Engineer: A tryptophan near the N terminus stands out in this site on the defective in cullin neddylation protein from Umbelopsis. Our binder is a 71-residue helical minibinder.

The target sequence is MGYFTKDEWMDGMRNLNVTNNEDLKAKIFDMEESLQDERQFKDFYSFVFPFAKTKTQKSMDVEVALALWEIVLKDRYAHVPLFIDFIRKQEPIKVVNKDQWTSFLDFCKVISVDLSNFDPLSSWPVLFDEYVEWRRDNGL

The binder starts as MTAEELVEELLDFFERRIEERREDGESGSETNILDVILAAIIGRRLARRKGLSPDDVVDAVIDYFQRRLEQ

Co-folded model of the target and the binder:
Amino acid sequence: MGYFTKDEWMDGMRNLNVTNNEDLKAKIFDMEESLQDERQFKDFYSFVFPFAKTKTQKSMDVEVALALWEIVLKDRYAHVPLFIDFIRKQEPIKVVNKDQWTSFLDFCKVISVDLSNFDPLSSWPVLFDEYVEWRRDNGL
Amino acid sequence: MTAEELVEELLDFFERRIEERREDGESGSETNILDVILAAIIGRRLARRKGLSPDDVVDAVIDYFQRRLEQ
């Protein structure tokens, strides 16, 4: 059994308004270019979590999350390589839940890389407080 | 490594997650094609990191899913 039936594939193609593989490929490139728009990127980023988690865990293995952050976010936000380094060195978690995943994009957008506007009284996941503390303790 | 090998590794990794979404009834024709698009975008970005042609990897993703339709 494959991933899709023929009918599901053809219905998906119709919903994208494409009729052949060359048009599908062009659509994929167009959709990736649209990710420069912040709203489109947020939707894409949010879809990665259900794609990557398992049903039984309702969470993503941390190594999967690190790989996906590197693929999806690293070139977009300066926090990303530092946050990956924090997780690899301190090993504070073994899985990433949905709140941590979705909030990390918001954190990257709102909090300056020098941490000057971080407020410890904000309602960020505790993991992000730990990241900020780690950076300050290590002069990073 | 080749574009086809990269795509096999990527999709074998995510295969169970795609099947679980189908089994839960969350999958529709629109949702199913979005999985293909997501895999293609991730694959294209991985291709750049590995020094492979992004176009070749996207072709390999589409071919991978289409070959499995014919079964």

Analyst: All structures and binding effects here are inferred by computation, and none is observed. Edited residues belong to the binder, and the partners they touch to the target. Each mutant is built on and compared with the incumbent, the best design so far.

Engineer: Take Arg17Ala, Ile33Met and Leu69Ile. Arg17 lies against Phe51 and hydrogen-bonds to the Ala52 and Lys53 backbone. Ile33 touches Trp9, Gly12 and Leu16, and Leu69 touches Phe4 and Trp9.

Analyst: The mutant scores above the start and becomes the incumbent. Ala17 gives up the hydrogen bonds, Ile69 trades Phe4 for Lys6, and Met33 adds Met13. Flexible methionine may fill that nonpolar patch better, though no edit is isolated.

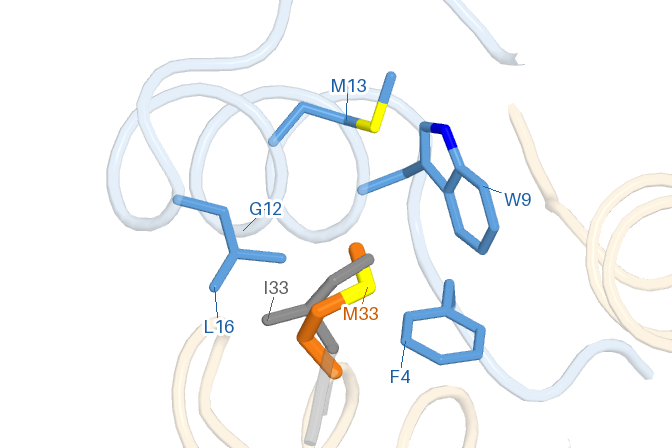
Ile33Met beside target Trp9, Met13 and Leu16, with the old side chain gray, the new one orange and target residues blue. Here and below, any dashes link polar atoms that lie close in one sampled model; a bond that most other predictions lack is treated as absent in the text.

Engineer: What about Glu30Asn, Asp35Ser and Asp59Val? In helix 2, Glu30 grazes Asn15 and Asp35 meets Phe51. In helix 3, Asp59 forms a salt bridge with Lys25.

Analyst: Together they are expected to reduce affinity. Asn30 hydrogen-bonds to Asn15 and Ser35 keeps Phe51, but Val59 cannot pair with the lysine's charge, a plausible cost.

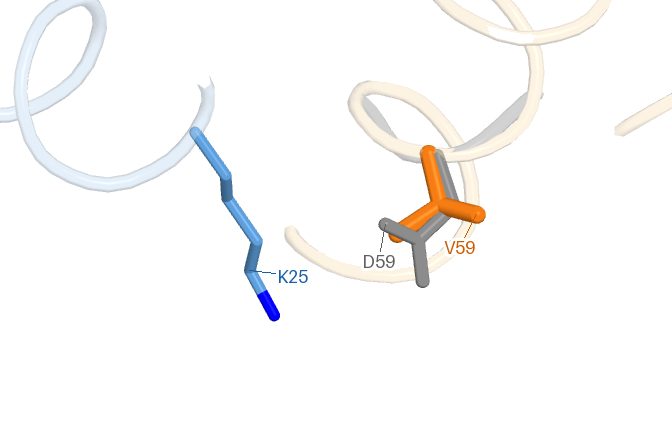
Asp59Val beside target Lys25.

Engineer: And Arg22Tyr with Ser27Val? Arg22, in helix 1, touches Tyr3 and pairs with Glu8, which loop residue Ser27 only brushes.

Analyst: The score is about level, so the incumbent stays. Tyr22 exchanges the salt bridge for contact with Phe4, perhaps an even trade, while Val27 remains peripheral.

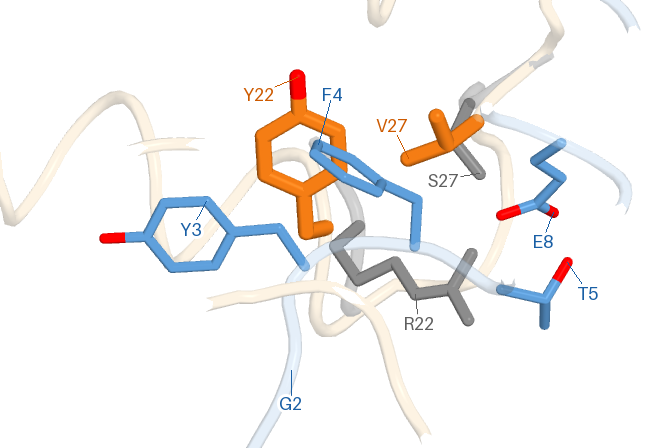
Arg22Tyr and Ser27Val near target Tyr3, Phe4 and Glu8.

Engineer: Suppose Arg22Tyr comes with Ser29Gly and Arg45Tyr. In helix 2, Ser29 touches Glu8 and Asp11, while Arg45 pairs with Glu32 and touches Ile71.

Analyst: This mutant is expected to enhance affinity, and all three edits carry forward. Tyr22 again reaches Phe4, Gly29 makes little contact, and Tyr45 lies against Phe44 and Ile71. A ring may suit that hydrophobic surface better than a charge, but the credit is shared.

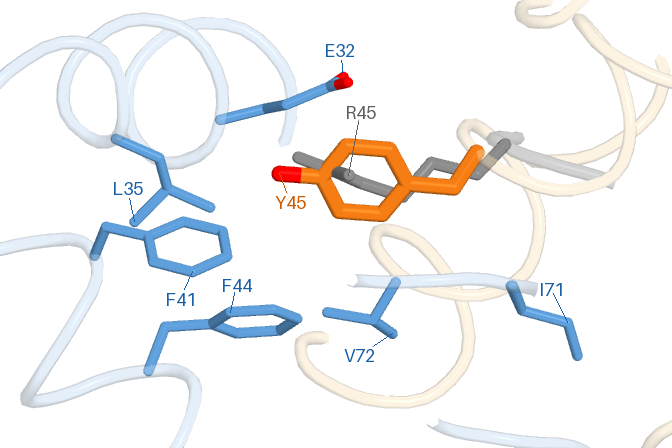
Arg45Tyr near target Glu32, Phe44 and Ile71.

Engineer: How do Ile42Val and Ile62Val fare? Ile42, in helix 2, sits among Val48, Phe51, Leu68 and Ile71. Ile62, in helix 3, touches Leu24 and Lys25.

Analyst: They score far below the incumbent. Val42 retains only Ile71, and Val62 only Leu24. Removing one carbon from each probably leaves gaps in the packing.

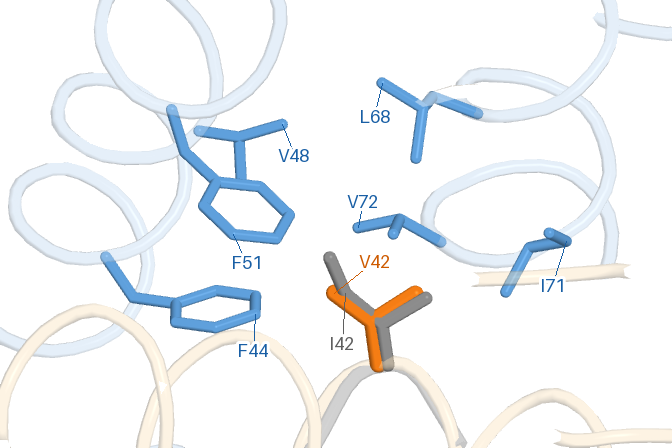
Ile42Val among target Val48, Phe51, Leu68 and Ile71.

Engineer: Consider Phe13Val, Arg49Ile and Ile69Thr. Phe13 covers Val64 and Ala67, Arg49 bonds to the Glu70 and Ile71 backbone and pairs with Asp75, and Ile69 touches Phe4, Lys6 and Trp9.

Analyst: Affinity is expected to fall sharply. Val13 loses Ala67, Ile49 loses the polar bonds, and Thr69 loses Trp9. Three separate patches thin out, and any could be responsible.

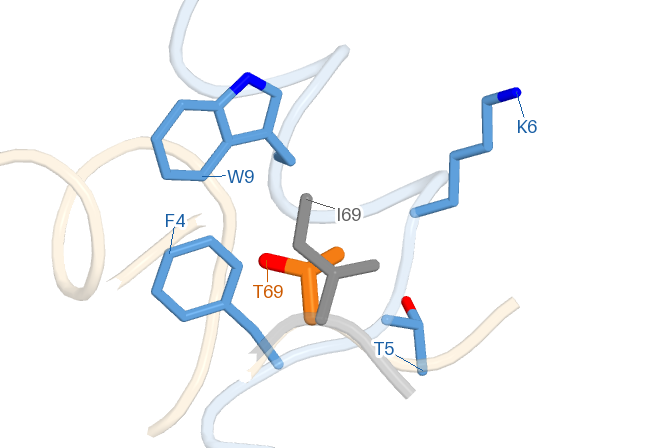
Ile69Thr near target Phe4, Lys6 and Trp9.

Engineer: What of Phe14Leu, Leu46Ala and Glu70Ser? Phe14 touches Phe51, Ala52, Val64 and Leu68, and Leu46 touches Ile71. The binder's Glu70 meets Gly2 and shares a backbone hydrogen bond with Phe4.

Analyst: Predicted affinity hardly moves, and the incumbent stands. Leu14 keeps Phe51 and Ala52, and Ala46 keeps Ile71. Ser70 preserves the backbone bond, which needs no particular side chain.

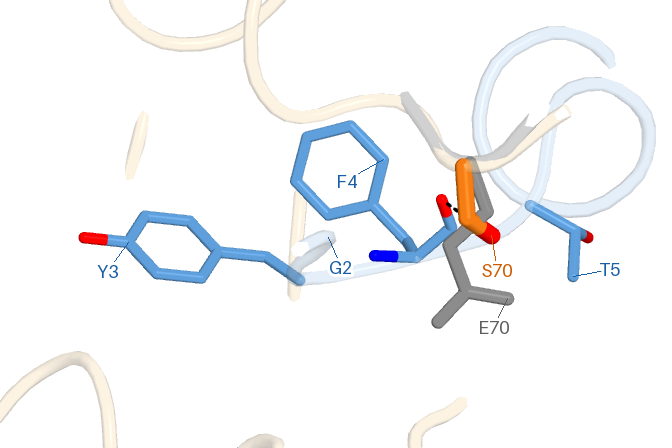
Glu70Ser beside target Gly2 and Phe4.

Engineer: Now Phe13Leu, Ile42Gln and Ile62Val. The old residues face Val64 and Ala67, the pocket around Val48 and Leu68, and Leu24 and Lys25, respectively.

Analyst: The mutant scores far below the incumbent. No reliable binding arrangement emerges, so its contacts are unknown. Burying a polar amide among hydrophobic residues is one possible cause.

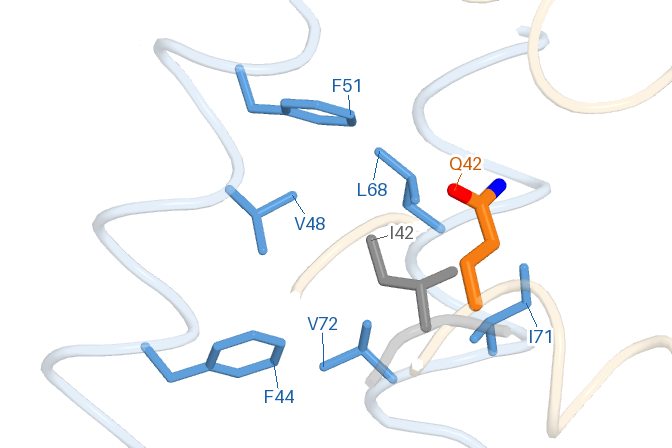
Ile42Gln with target Val48, Phe51, Leu68 and Ile71.

Engineer: Then Phe14Tyr, Arg16Ala and Ile69Val? Phe14 lies between Phe51 and Val64, Arg16 skims Thr54, and Ile69 rests on Phe4, Lys6 and Trp9.

Analyst: They are expected to reduce affinity greatly. All three keep their partners, so contacts explain little. Tyr14's hydroxyl may be poorly accommodated in nonpolar surroundings.

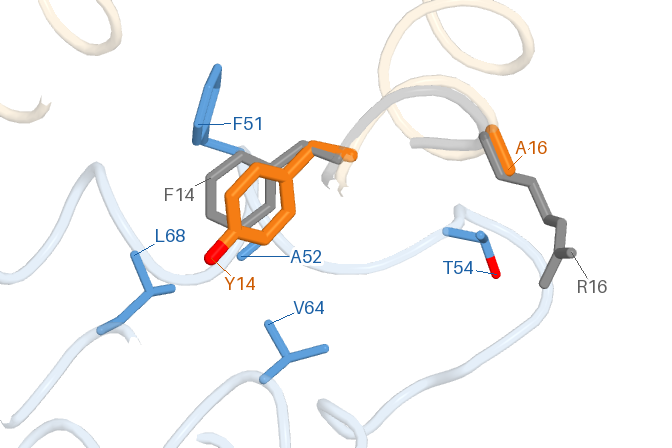
Phe14Tyr and Arg16Ala near target Phe51, Thr54, Val64 and Leu68.

Engineer: What happens with Glu19Arg and Asn32Val? Glu19, in helix 1, touches Tyr3. Asn32, in helix 2, touches Phe4 and hydrogen-bonds to the Glu8 backbone.

Analyst: The pair scores above the incumbent and replaces it. Arg19 stays on Tyr3, while Val32 drops the hydrogen bond and touches both Phe4 and Trp9. Nonpolar contact with those rings may help, though Arg19 could contribute too.

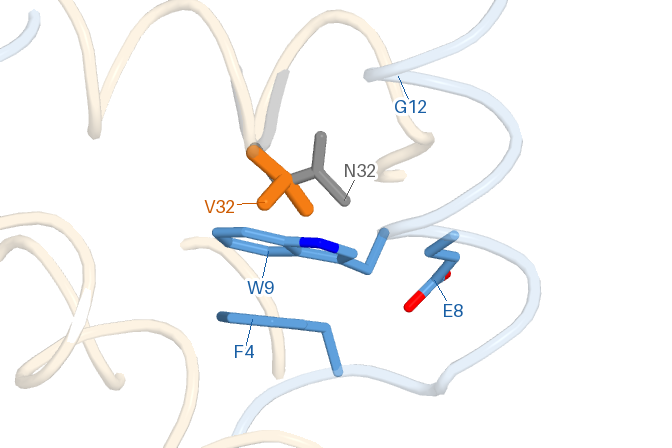
Asn32Val near target Phe4, Glu8 and Trp9.

Engineer: And Glu15Ala with Ala39Pro? Glu15 hydrogen-bonds to Tyr3, and Ala39, midway along helix 2, touches Phe51.

Analyst: The score drops far below the incumbent's. Ala15 loses its bond. Pro39 still meets Phe51, but proline lacks a backbone amide hydrogen and probably strains this central helix.

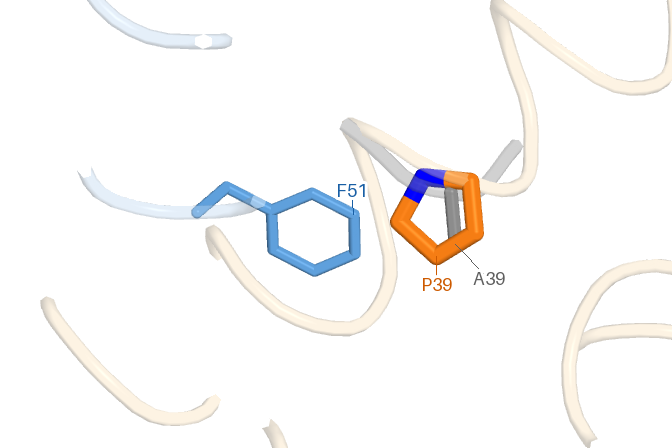
Ala39Pro beside target Phe51.

Engineer: Take Arg21Ala, Gly28Ser and Phe65Met. Arg21 bonds to the Pro50 and Phe51 backbone, Gly28 grazes Glu8, and Phe65, in helix 3, touches Phe4 and Trp9.

Analyst: Reduced affinity is expected. Ala21 has no lasting contact, Ser28 remains marginal, and Met65 keeps both partners. The lost arginine bonds or the lost aromatic ring could account for it.

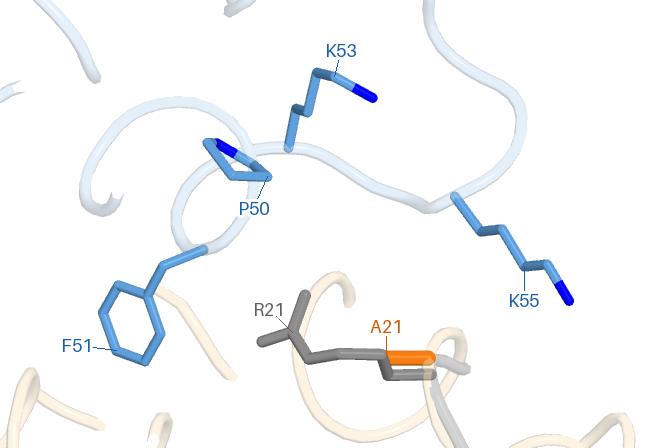
Arg21Ala near target Pro50 and Phe51.

Engineer: How about Ala17Phe, Glu20Trp and Val32Lys? Ala17 touches Lys53 and Thr54, Glu20 also meets Thr54, and Val32 sits on Phe4 and Trp9.

Analyst: This mutant lands far below the incumbent in score. Phe17 shifts to Ala52 and Val64, which the binder's Phe14 loses, suggesting crowding. Trp20 adds Lys55, and Lys32 pairs with Glu8 but leaves Trp9.

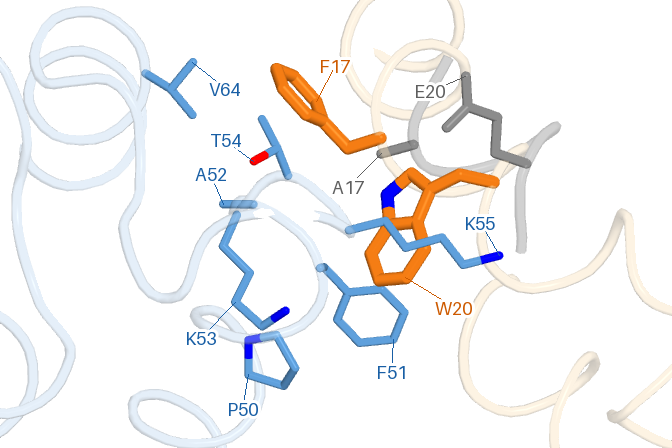
Ala17Phe and Glu20Trp near target Ala52, Thr54, Lys55 and Val64.

Engineer: What if Phe14Tyr joins Tyr22Met and Gln66Met? Phe14 occupies the patch by Phe51 and Leu68, Tyr22 covers Tyr3 and Phe4, and Gln66 touches Trp9 and hydrogen-bonds to Asn21.

Analyst: A large reduction in affinity is expected. All three retain their packing partners, though Met66 loses the Asn21 bond. Both mutants carrying Tyr14 fare badly, which casts suspicion on its hydroxyl without isolating it.

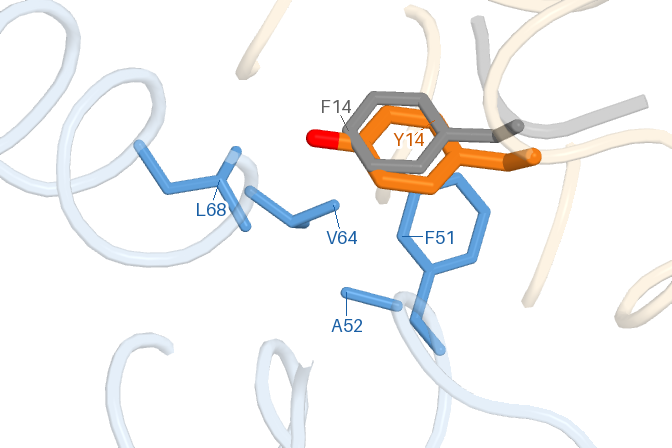
Phe14Tyr among target Phe51, Ala52, Val64 and Leu68.

Engineer: Consider Ala17Glu, Asp24Thr and Ala39Ile. Ala17 lies by Lys53 and Thr54, loop residue Asp24 pairs with Lys55, and Ala39 faces Phe51.

Analyst: They score below the incumbent. Glu17 approaches the target's Asp61, where like charges may repel. Thr24 replaces the salt bridge with a hydrogen bond, and the larger Ile39 finds no new partner.

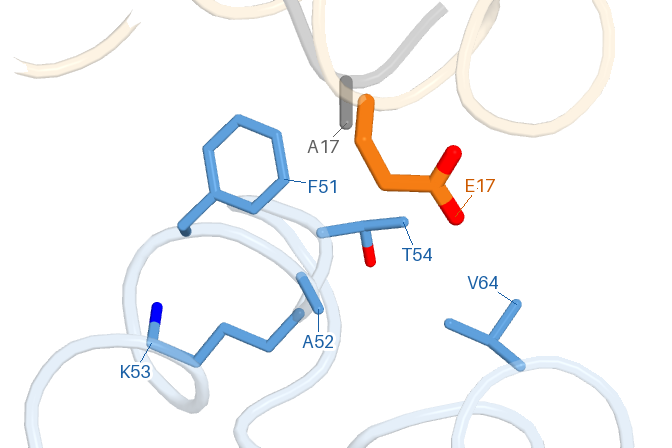
Ala17Glu near target Ala52, Lys53 and Thr54.

Engineer: And Ile37Leu, Arg48Gln and Ile69Gln? In helix 2, Ile37 touches Leu16 and Met31, and Arg48 pairs with Glu32. Ile69, in the tail, meets Phe4, Lys6 and Trp9.

Analyst: These edits are expected to reduce affinity. Leu37 swaps Leu16 for Ile28, Gln48 loses the salt bridge, and Gln69 leaves Trp9 for Thr5. As with threonine, a polar residue at 69 seems ill suited to the tryptophan.

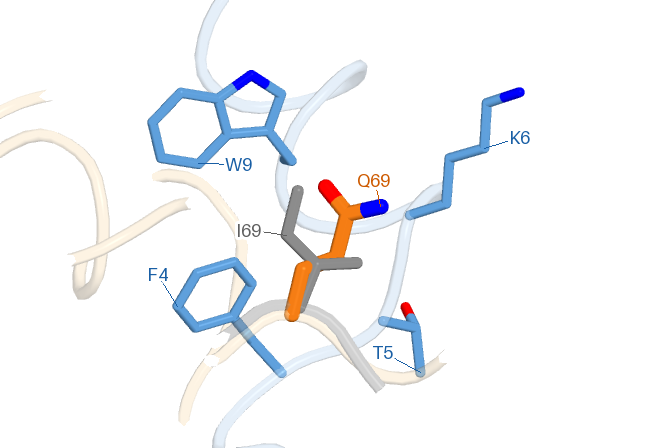
Ile69Gln near target Phe4, Thr5 and Trp9.

Engineer: What about Arg44Lys, Ile62Leu and Arg68Lys? Arg44 pairs with Glu32, Ile62 now touches Trp9 and Leu24, and Arg68 shares a backbone bond with Tyr3.

Analyst: The mutant scores about even, leaving the incumbent in place. Lys44 keeps the salt bridge, Leu62 keeps Leu24 while trading Trp9 for Asn21, and Lys68 adds a backbone bond to Phe4. Preserving charge and approximate size probably explains the tolerance.

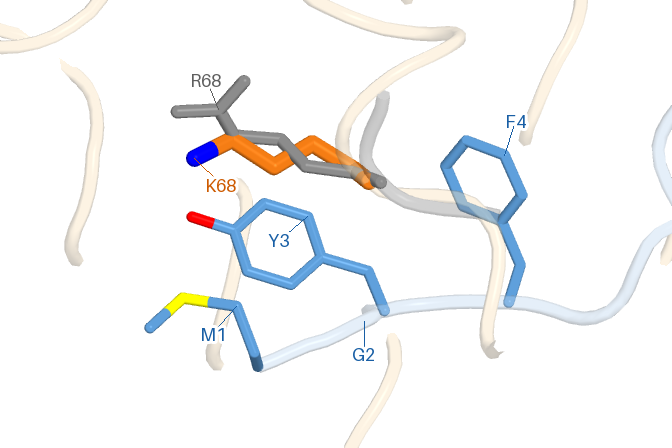
Arg68Lys beside target Tyr3 and Phe4.

Engineer: Then Ile42Tyr, Arg68Met and Glu70Leu? Ile42 fills the pocket of Val48, Phe51, Leu68 and Ile71, while the binder's Arg68 and Glu70 bond to the Tyr3 and Phe4 backbone.

Analyst: Affinity is expected to drop steeply. Met68 and Leu70 keep those bonds. Tyr42 gains Phe44 and Val72 but loses Phe51, and may be too bulky or polar for the pocket.

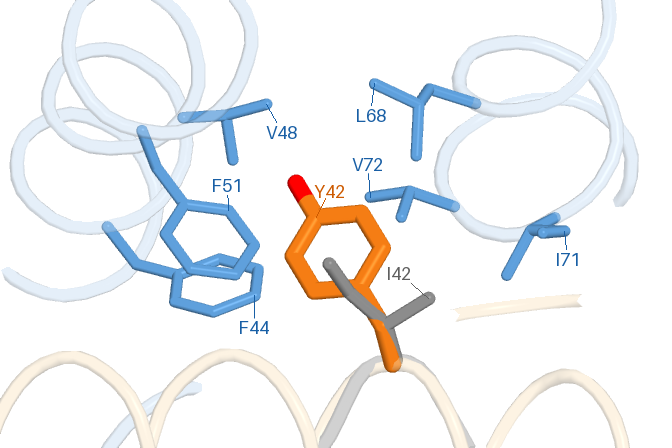
Ile42Tyr among target Phe44, Phe51, Leu68 and Val72.

Engineer: Which design is best overall?

Analyst: The one carrying Arg17Ala, Glu19Arg, Arg22Tyr, Ser29Gly, Asn32Val, Ile33Met, Arg45Tyr and Leu69Ile. It scores far above the start, with a confidently predicted interface.

Its sequence is MTAEELVEELLDFFERAIRERYEDGESGGETVMLDVILAAIIGRYLARRKGLSPDDVVDAVIDYFQRRIEQ

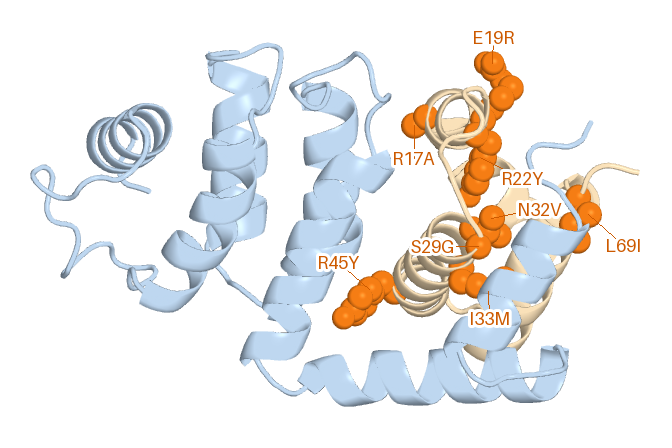
The whole final complex, with the target pale blue, the binder pale orange and side chains that differ from the start as orange spheres.

Engineer: What does this target want from a binder?

Analyst: The predictions favor close hydrophobic fit, although grouped edits leave individual effects uncertain. Around the target's Phe4 and Trp9, they favor binder Val32, Met33, Phe65 and Ile69. On the surface spanning target Phe44, Phe51, Val64 and Ile71, they favor Phe13, phenylalanine or leucine at 14, Ile42 and Tyr45. Position 62 takes isoleucine or leucine against Leu24, and alanine suits 17 and 39.

At the edges, they favor keeping binder Arg21's backbone hydrogen bonds, Asp59 opposite Lys25, positive charges at 44 and 48 opposite Glu32, and the tail's backbone bonds to Tyr3 and Phe4. They argue against smaller, polar or bulky replacements at 42, valine at 62, tyrosine at 14, smaller or polar residues at 69, and proline within helix 2.